# Designing a minibinder for a Ni,Fe-hydrogenase maturation factor

The target is a Ni,Fe-hydrogenase maturation factor from Verrucomicrobiota.

Target sequence: MNAPAAELAPASAAPAKKVLVLGLGNDILGDDAVGLNIAREIRKRLSASDPMEVRETCEMGLSLLDDIVGFEELVLLDAVQTGRAPPGFVHEFEGAELRVLPSGSPHFLGVGEVLALGRRLGLSVPQRVKIFAVEVQDPFTVTTSMTAPLRQAFPAIVEHIWCATRQLL

Starting binder: GKNIKIIFKYSEELKSGRKNTHSFVLYVDDSMSDEEARENIEIQIEALKDAIEDVEKNGGEEEFYNFLKEALKNAEEQLKII

Co-folded model of the target and the binder:
């Protein structure tokens, strides 16, 4: 059965999406869920007219390319354990600054390679990448709960990132 | 009751004119027992001391170092109140 031949363009069609907010992480590794949880809160706040889409993933790879094609800006939400800031600290930086990361292996490492591949293939990949990396206490223990420092800071973390992402629209 | 929400922010301006803002919040709400609130602030104090020691040993930006010291001072003051 082929795709439907549905007529497009009701007069009130949703606006084109400008920004992709992508939460990265793993729901069963404690604080490693923070990027996913922030993405979920941002999704709850969107209206149908916002030119922003929210997605979540627990894996990086070529499937990321399918997610990001067609957006002007990519916003990544992830956990990081640099050991150089207290848990709950929100780092904000842009994709050009990826090479300055401290030690650690956040999920967003490798996004530069995916973007470069998309450009080589002639795909319309985002021109700008903004990264919010949240310092975490325990991204290793198998649990569905974030640590107390992260849970308690979480509302303020969401407000910061929400306001910052609104400014991109 | 005890309802502490102190937000610390540090911003840098990029060549494009856009900003990167970093933040940290010290947060305790009324739902915590005194012991829970004290333990949470103590965890944050130890993390702040570790971060300060890292900057002193390995270097770092002066504004970030000052941010950490200000946050530590405030957290220690809040611990005295609880």
């Amino acid at each position: 059965m082929n795709a439907p031949a549905a007529e497009l363009a009701p007069a009130s069609a949703a606006p084109a999406k400008k920004v992709l907010v992508l939460g990265l992480g793993n729901d069963i590794l404690g604080d490693d869920a923070v990027g996913l949880n922030i993405a979920r809160e941002i999704r709850k706040r969107l209206s149908a007219s916002d030119p922003m889409e929210v997605r979540e993933t627990c894996e990086m790879g070529l499937s990321l390319l399918d997610d990001i094609v067609g957006f002007e800006e990519l916003v990544l939400l992830d956990a990081v354990q640099t050991g150089r800031a207290p848990p709950g600290f929100v780092h904000e930086f842009e994709g050009a600054e990826l090479r300055v990361l401290p030690s650690g292996s956040p999920h967003f490492l490798g996004v530069g390679e995916v973007l470069a591949l998309g450009r080589r293939l002639g795909l319309s990949v985002p021109q700008r990448v903004k990264i919010f990396a949240v310092e975490v206490q325990d991204p290793f223990t198998v649990t569905t709960s974030m640590t107390a420092p992260l849970r308690q800071a979480f509302p303020a973390i969401v407000e910061h990132i929400w306001c910052a992402t609104r400014q991109l629209l | 009751g005890k309802n502490i929400k102190i937000i610390f922010k540090y911003s840098e301006e990029l060549k494009s004119g856009r900003k990167n803002t970093h933040s940290f919040v010290l947060y305790v709400d009324d739902s915590m027992s005194d012991e829970e609130a004290r333990e949470n602030i103590e965890i944050q104090i130890e993390a702040l001391k570790d971060a300060i020691e890292d900057v002193e040993k390995n270097g770092g930006e002066e504004e970030f170092y000052n941010f950490l010291k200000e946050a530590l001072k405030n957290a220690e003051e809040q611990l005295k109140i609880i």

Every structure and binding outcome described here comes from computational prediction, not from measurement.

## The binder's second strand and its surroundings

Mutant 1. Binder S23 pairs its backbone with target V90, and both touches and hydrogen-bonds to target H160. Binder A51 rests against target R84. What follows from S23→N with A51→K?

Prediction: The modelled interface deteriorates sharply, and no reliable binding mode emerges. Asparagine may crowd H160, or lysine may repel R84; the pair of edits leaves the cause open.

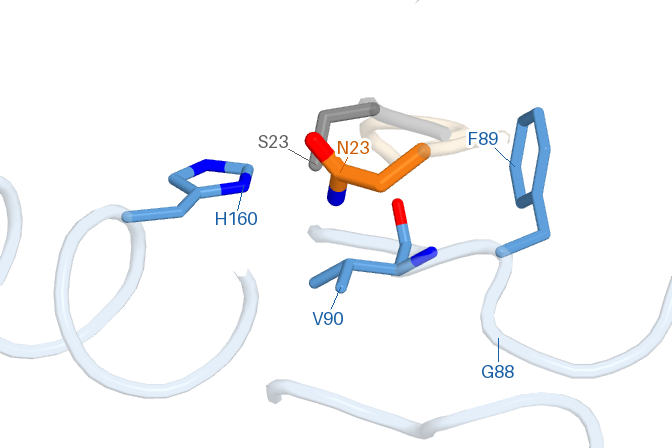
S23→N overlaid on the earlier pose near target V90 and H160, with the old side chain gray, the new one orange and target residues blue. Throughout, dashed lines are the polar contacts of just the one model drawn; the text goes by what most predictions agree on, which may be fewer bonds.

Mutant 2. Binder N20 lies against target E92 and F93 and hydrogen-bonds to E97 and K130. N40, in the binder's first helix, touches target Q152. How do N20→K and N40→E fare?

Prediction: Predicted binding is greatly reduced, leaving the binder's placement uncertain. Lysine might be repelled by target K130, though the glutamate could also be responsible.

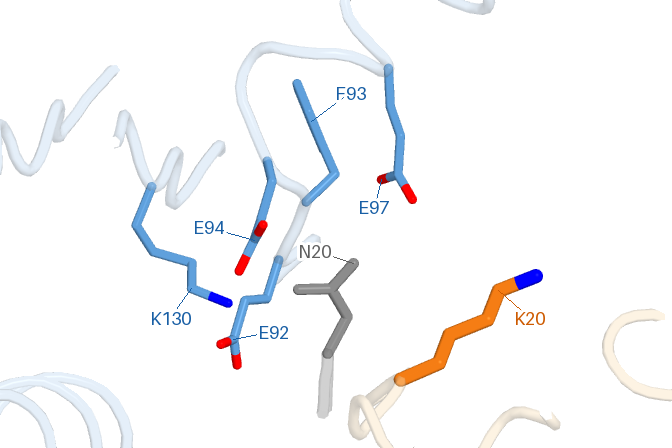
N20→K on the earlier pose, among target E92, F93, E97 and K130.

Mutant 3. What if N20→G alone removes the side chain that bridges target E97 and K130?

Prediction: This is a far poorer predicted binder, with no dependable docking. The asparagine's contacts probably matter, and glycine may also loosen the strand.

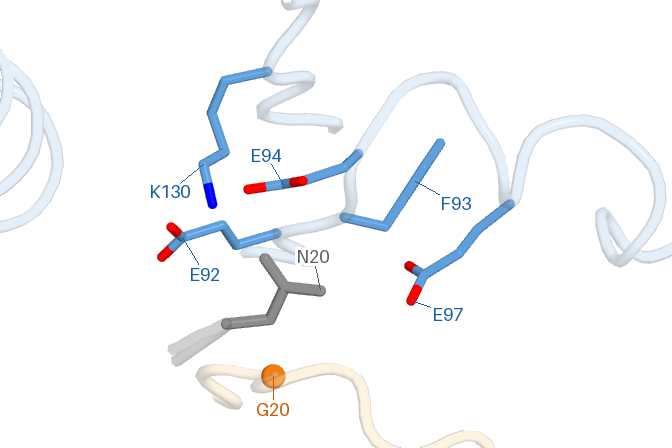
N20→G on the earlier pose, facing target E92, F93, E97 and K130.

Mutant 4. G59, in a binder loop, hydrogen-bonds through its backbone to target R84. What does G59→F do?

Prediction: It underperforms badly in silico and yields no credible complex. Glycine permits backbone angles that other residues resist, so phenylalanine may distort the loop.

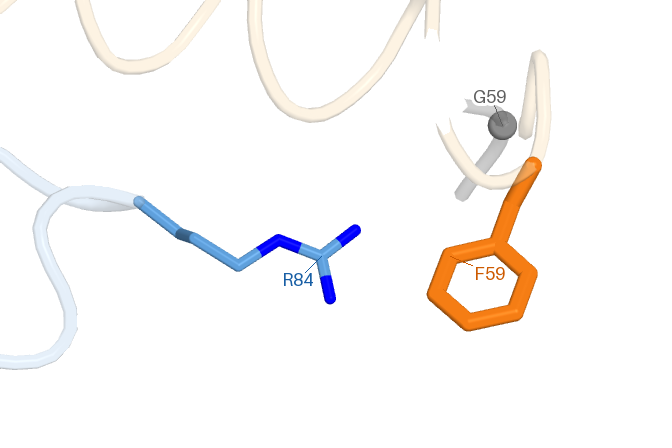
G59→F on the earlier pose, beside target R84.

Mutant 5. E12, in the binder's first strand, sits near the similarly charged target E97. Binder H22 contacts target F89, H91 and E92 and hydrogen-bonds to the E92 backbone. What comes of E12→Y with H22→N?

Prediction: The pair is predicted to diminish binding greatly, and the orientation becomes unclear. Any relief of repulsion may be outweighed by losing the histidine ring, but neither edit is isolated.

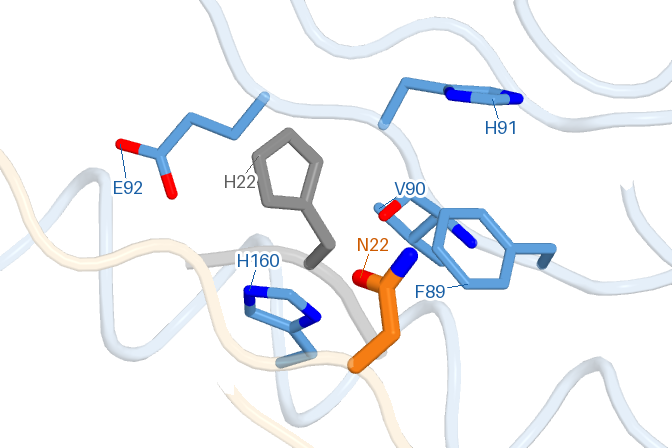
H22→N on the earlier pose, near target F89, H91 and E92.

Mutant 6. Binder R18 forms salt bridges with target E73 and E94, close to the positive R128 and K130. Binder V25 touches target A153 and A156. How do R18→I and V25→I compare with the best design so far?

Prediction: Predicted binding falls steeply, with no trustworthy arrangement of the chains. Isoleucine cannot form salt bridges, a plausible cause, although added bulk at position 25 may contribute.

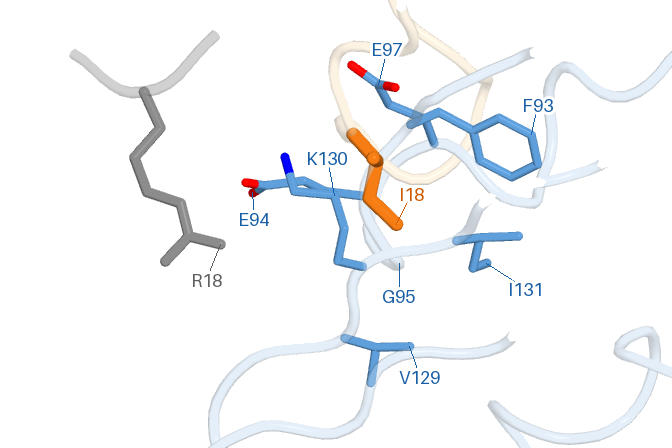
R18→I on the earlier pose, near target E94, E97 and K130.

Mutant 7. Binder S23 hydrogen-bonds to target H160, while binder D54 forms a salt bridge with target R84. What is the effect of S23→I and D54→T?

Prediction: The mutant strongly underperforms in silico and finds no convincing position. Losing the serine hydroxyl, the aspartate charge or both could explain this.

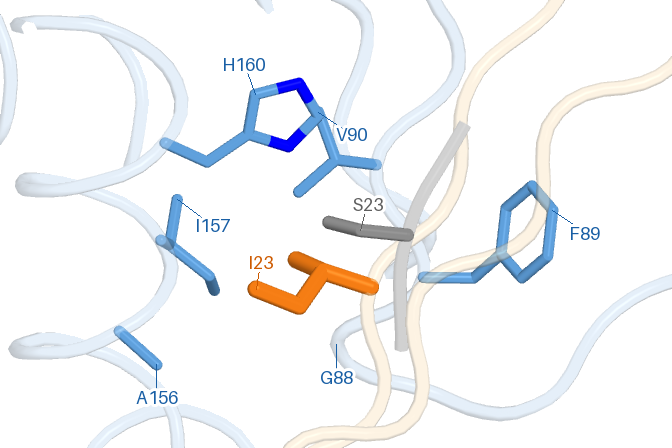
S23→I on the earlier pose, near target V90, A156 and H160.

## The patch around target P86 and F89

Mutant 8. The best design so far is still the starting binder, whose F24 lies against target P86 and F89. What happens when F24→Y adds a hydroxyl?

Prediction: The modelled interface improves greatly, and F24→Y is carried forward. Tyrosine keeps both partners, and binder N40 gains a contact with target P149. No hydrogen bond appears for the hydroxyl, so the contacts do not readily explain the size of the gain.

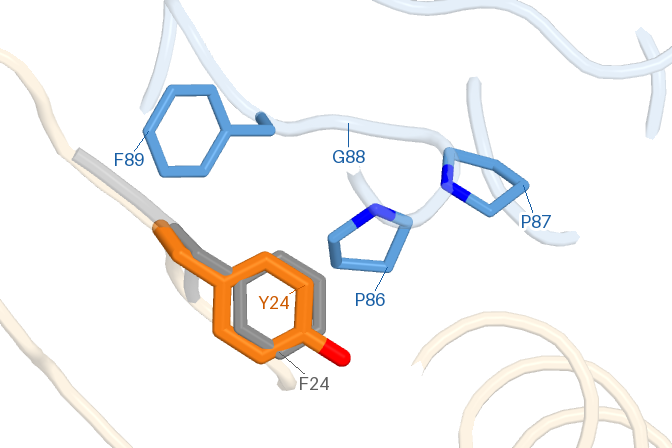
F24→Y beside target P86, P87, G88 and F89.

Mutant 9. In the Y24 design, what does H22→G do by removing the ring that meets target F89, H91 and E92?

Prediction: Predicted binding is severely reduced, and the complex is no longer well defined. This single edit suggests that the histidine matters in itself, through its contacts or by keeping the strand less flexible.

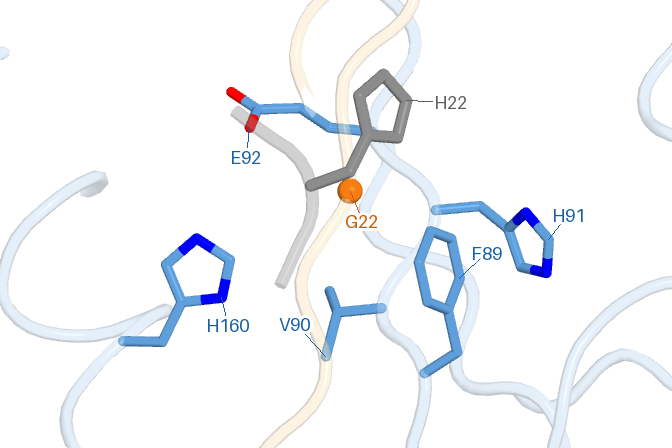
H22→G beside target F89, H91 and E92.

## Along the paired strands

Mutant 10. Binder L14, in the first strand, touches target E94, and binder S23 meets target V90 and H160. How do L14→H and S23→Q fare?

Prediction: The result is a much poorer predicted binder. H14 reaches target E94 and E97, while Q23 keeps serine's contacts and adds a hydrogen bond to the target A156 backbone. Binder T21 and Y27 gain packing against target H160 and Q152, respectively, but binder N40 loses target P149 and binder A51 loses target R84. The contacts give no clear explanation; an extra hydrogen bond need not mean a better interface.

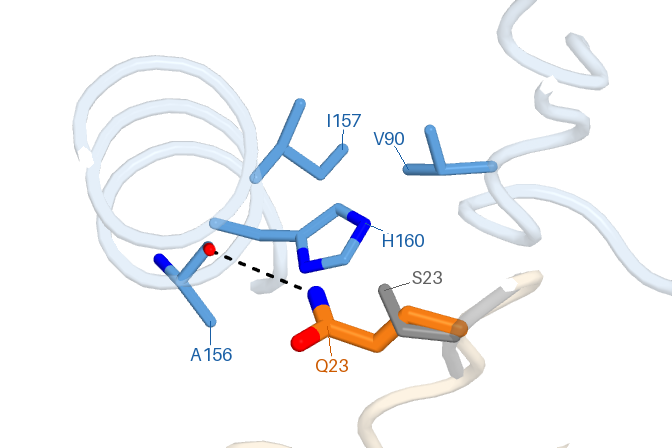
S23→Q among target V90, A156, I157 and H160.

Mutant 11. What does R18→F do alone, replacing the binder's salt-bridge partner for target E73 and E94?

Prediction: It is predicted to diminish binding sharply, leaving no reliable docking. Despite the positive target residues nearby, this site appears to favor arginine's charge over a hydrophobic side chain.

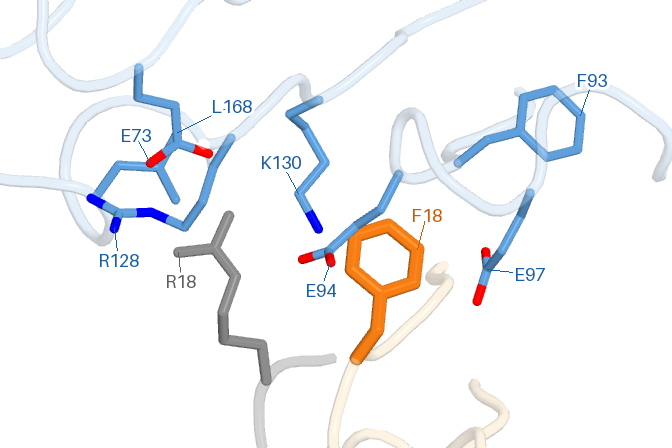
R18→F on the earlier pose, near target E73, E94, R128 and K130.

Mutant 12. Binder T21 makes backbone hydrogen bonds to target E92 and H160, and binder S23 also contacts H160. What follows from T21→Q with S23→F?

Prediction: The modelled interface deteriorates so far that its geometry is in doubt. A phenyl ring may not fit the space serine occupies, though glutamine could share the blame.

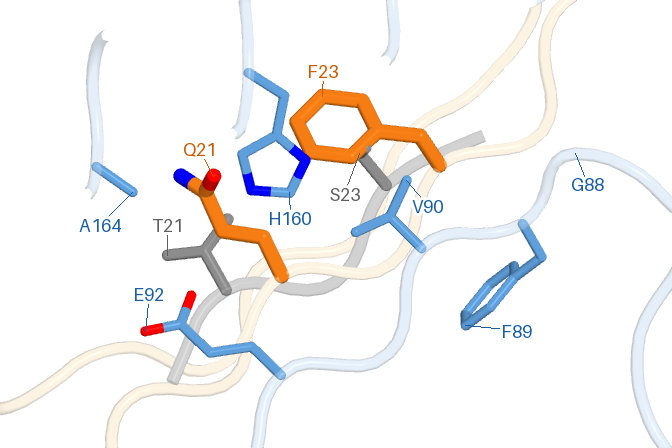
S23→F and T21→Q on the earlier pose, near target V90, E92 and H160.

Mutant 13. Binder N20 sits by target E92, F93 and K130. How does the negative charge of N20→E affect it?

Prediction: Predicted binding drops heavily, without a dependable placement. Target E92 and E97 may repel glutamate. With lysine and glycine also faring poorly, a neutral polar group seems suited to these mixed charges.

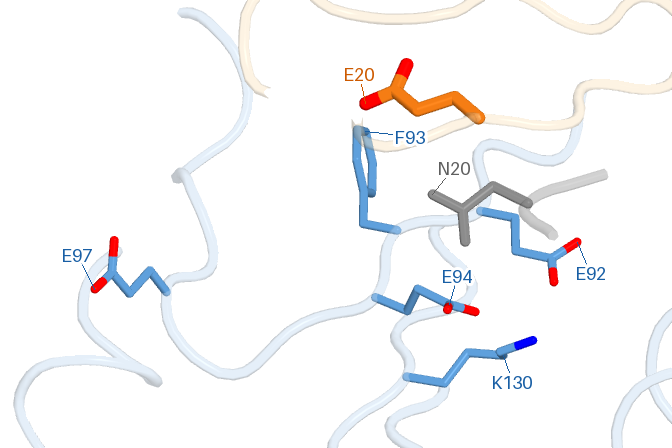
N20→E among target E92, E94, E97 and K130.

## Where the binder's first helix meets the target

Mutant 14. In the best design so far, binder V25 touches target A156, and I43, in the binder's first helix, touches target Q137 and P149. What do V25→A and I43→W do?

Prediction: The mutant outperforms the Y24 design in silico, and both edits are kept. A25 only grazes A156, and W43 lies against P149 without contacting Q137. Binder Y24 gains target G88, and binder F64 gains target A85. Binder N40 and L48 lose target P149 and P86, respectively, and binder Q44 loses its hydrogen bond to the target P87 backbone. Tryptophan's broad ring may suit proline, with alanine making room, but neither edit can be credited alone.

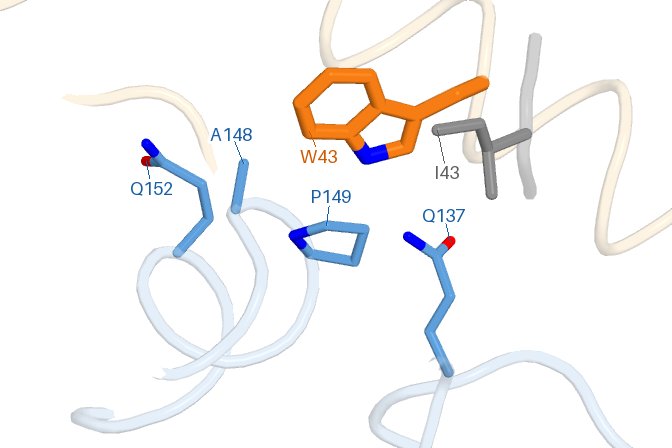
I43→W near target Q137, A148, P149 and Q152.

Mutant 15. Binder Y24 now contacts target P86, G88 and F89, and binder A47 also touches P86. What is the effect of Y24→L with A47→F?

Prediction: Predicted binding is greatly reduced. L24 retains P86 and F89 but loses G88, while F47 spreads over target A85, P86 and P87. Binder L48 regains P86, and binder D54 loses its packing against target R84. Position 24 may need an aromatic ring, or the bulky F47 may displace the helix.

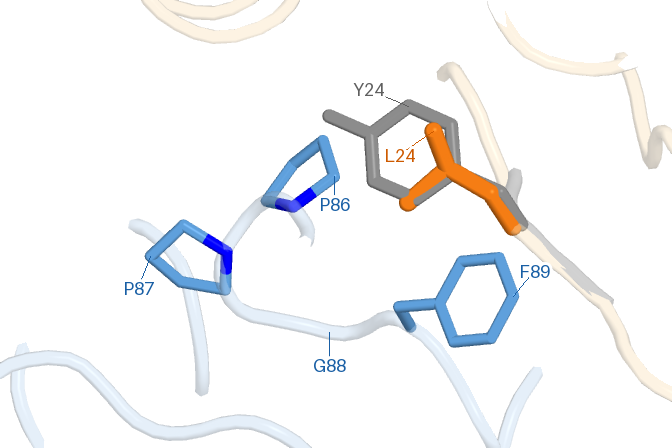
Y24→L beside target P86, G88 and F89.

## Around target H160 and neighboring sites

Mutant 16. Binder S23 hydrogen-bonds to target H160, and binder N40 rests against target Q152. How does S23→I fare alongside N40→Y?

Prediction: The pair markedly underperforms in silico, giving no credible binding mode. Branched, nonpolar isoleucine may fit poorly beside H160, although tyrosine's role is unresolved.

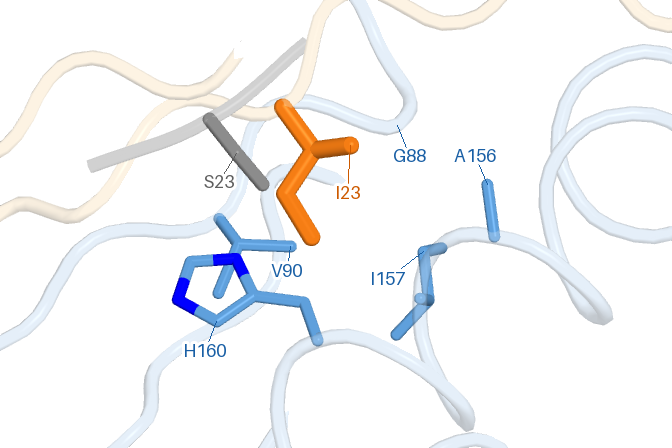
S23→I on the earlier pose, facing target V90, A156, I157 and H160.

Mutant 17. Binder R18 pairs with target E73 and E94, and binder S23 with target V90 and H160. What happens when R18→F and S23→I are combined?

Prediction: This is a far poorer predicted binder, of uncertain orientation. R18→F was damaging alone, so the lost salt bridges may suffice to explain the result.

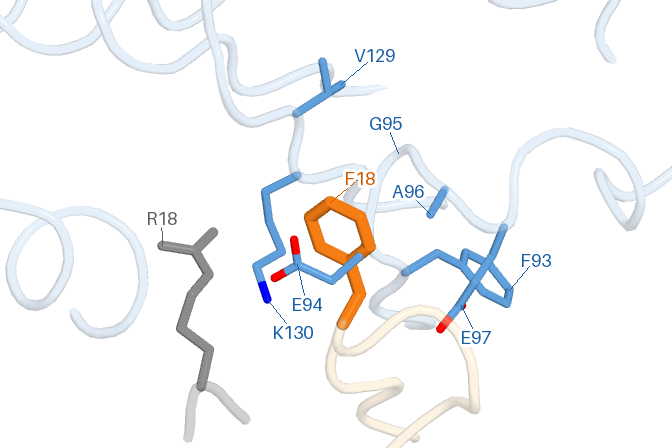
R18→F on the earlier pose, near target E94, E97 and K130.

## What the target wants from a binder

The best design overall is mutant 14, carrying F24→Y, V25→A and I43→W. Its interface is modelled with confidence, and its predicted binding is greatly improved over the start.

Final binder: GKNIKIIFKYSEELKSGRKNTHSYALYVDDSMSDEEARENIEWQIEALKDAIEDVEKNGGEEEFYNFLKEALKNAEEQLKII

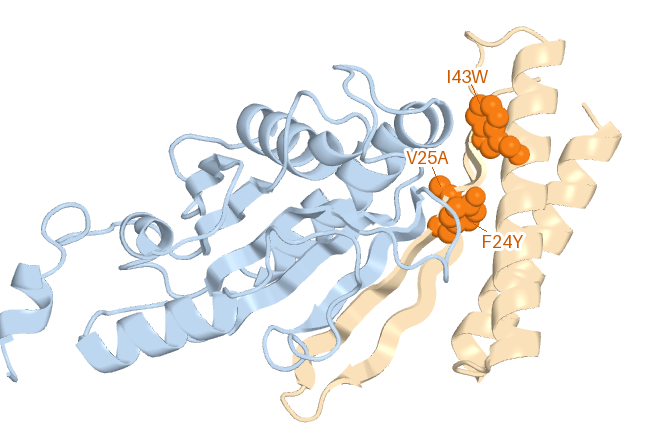
The whole final complex, with the target pale blue, the binder pale orange and side chains that differ from the start as orange spheres.

The predictions favor a binder strand that pairs with the target at V90. Along it, they favor arginine at 18 for target E73 and E94, neutral asparagine at 20 for target K130, histidine at 22 against target F89, H91 and E92, and tyrosine at 24 over target P86, G88 and F89. Small, polar serine seems preferred at 23 beside target H160, although every larger replacement came with another edit.

Alanine at binder position 25 and tryptophan at 43, the latter against target P149, are favored as a pair. Binder D54 and G59 hold target R84 in the model, while binder F64 and F67 add aromatic packing around target F89.

The predictions argue against hydrophobic residues at binder position 18, charge at 20, glycine at 20 or 22, phenylalanine at 59 and, less certainly, added bulk at 23.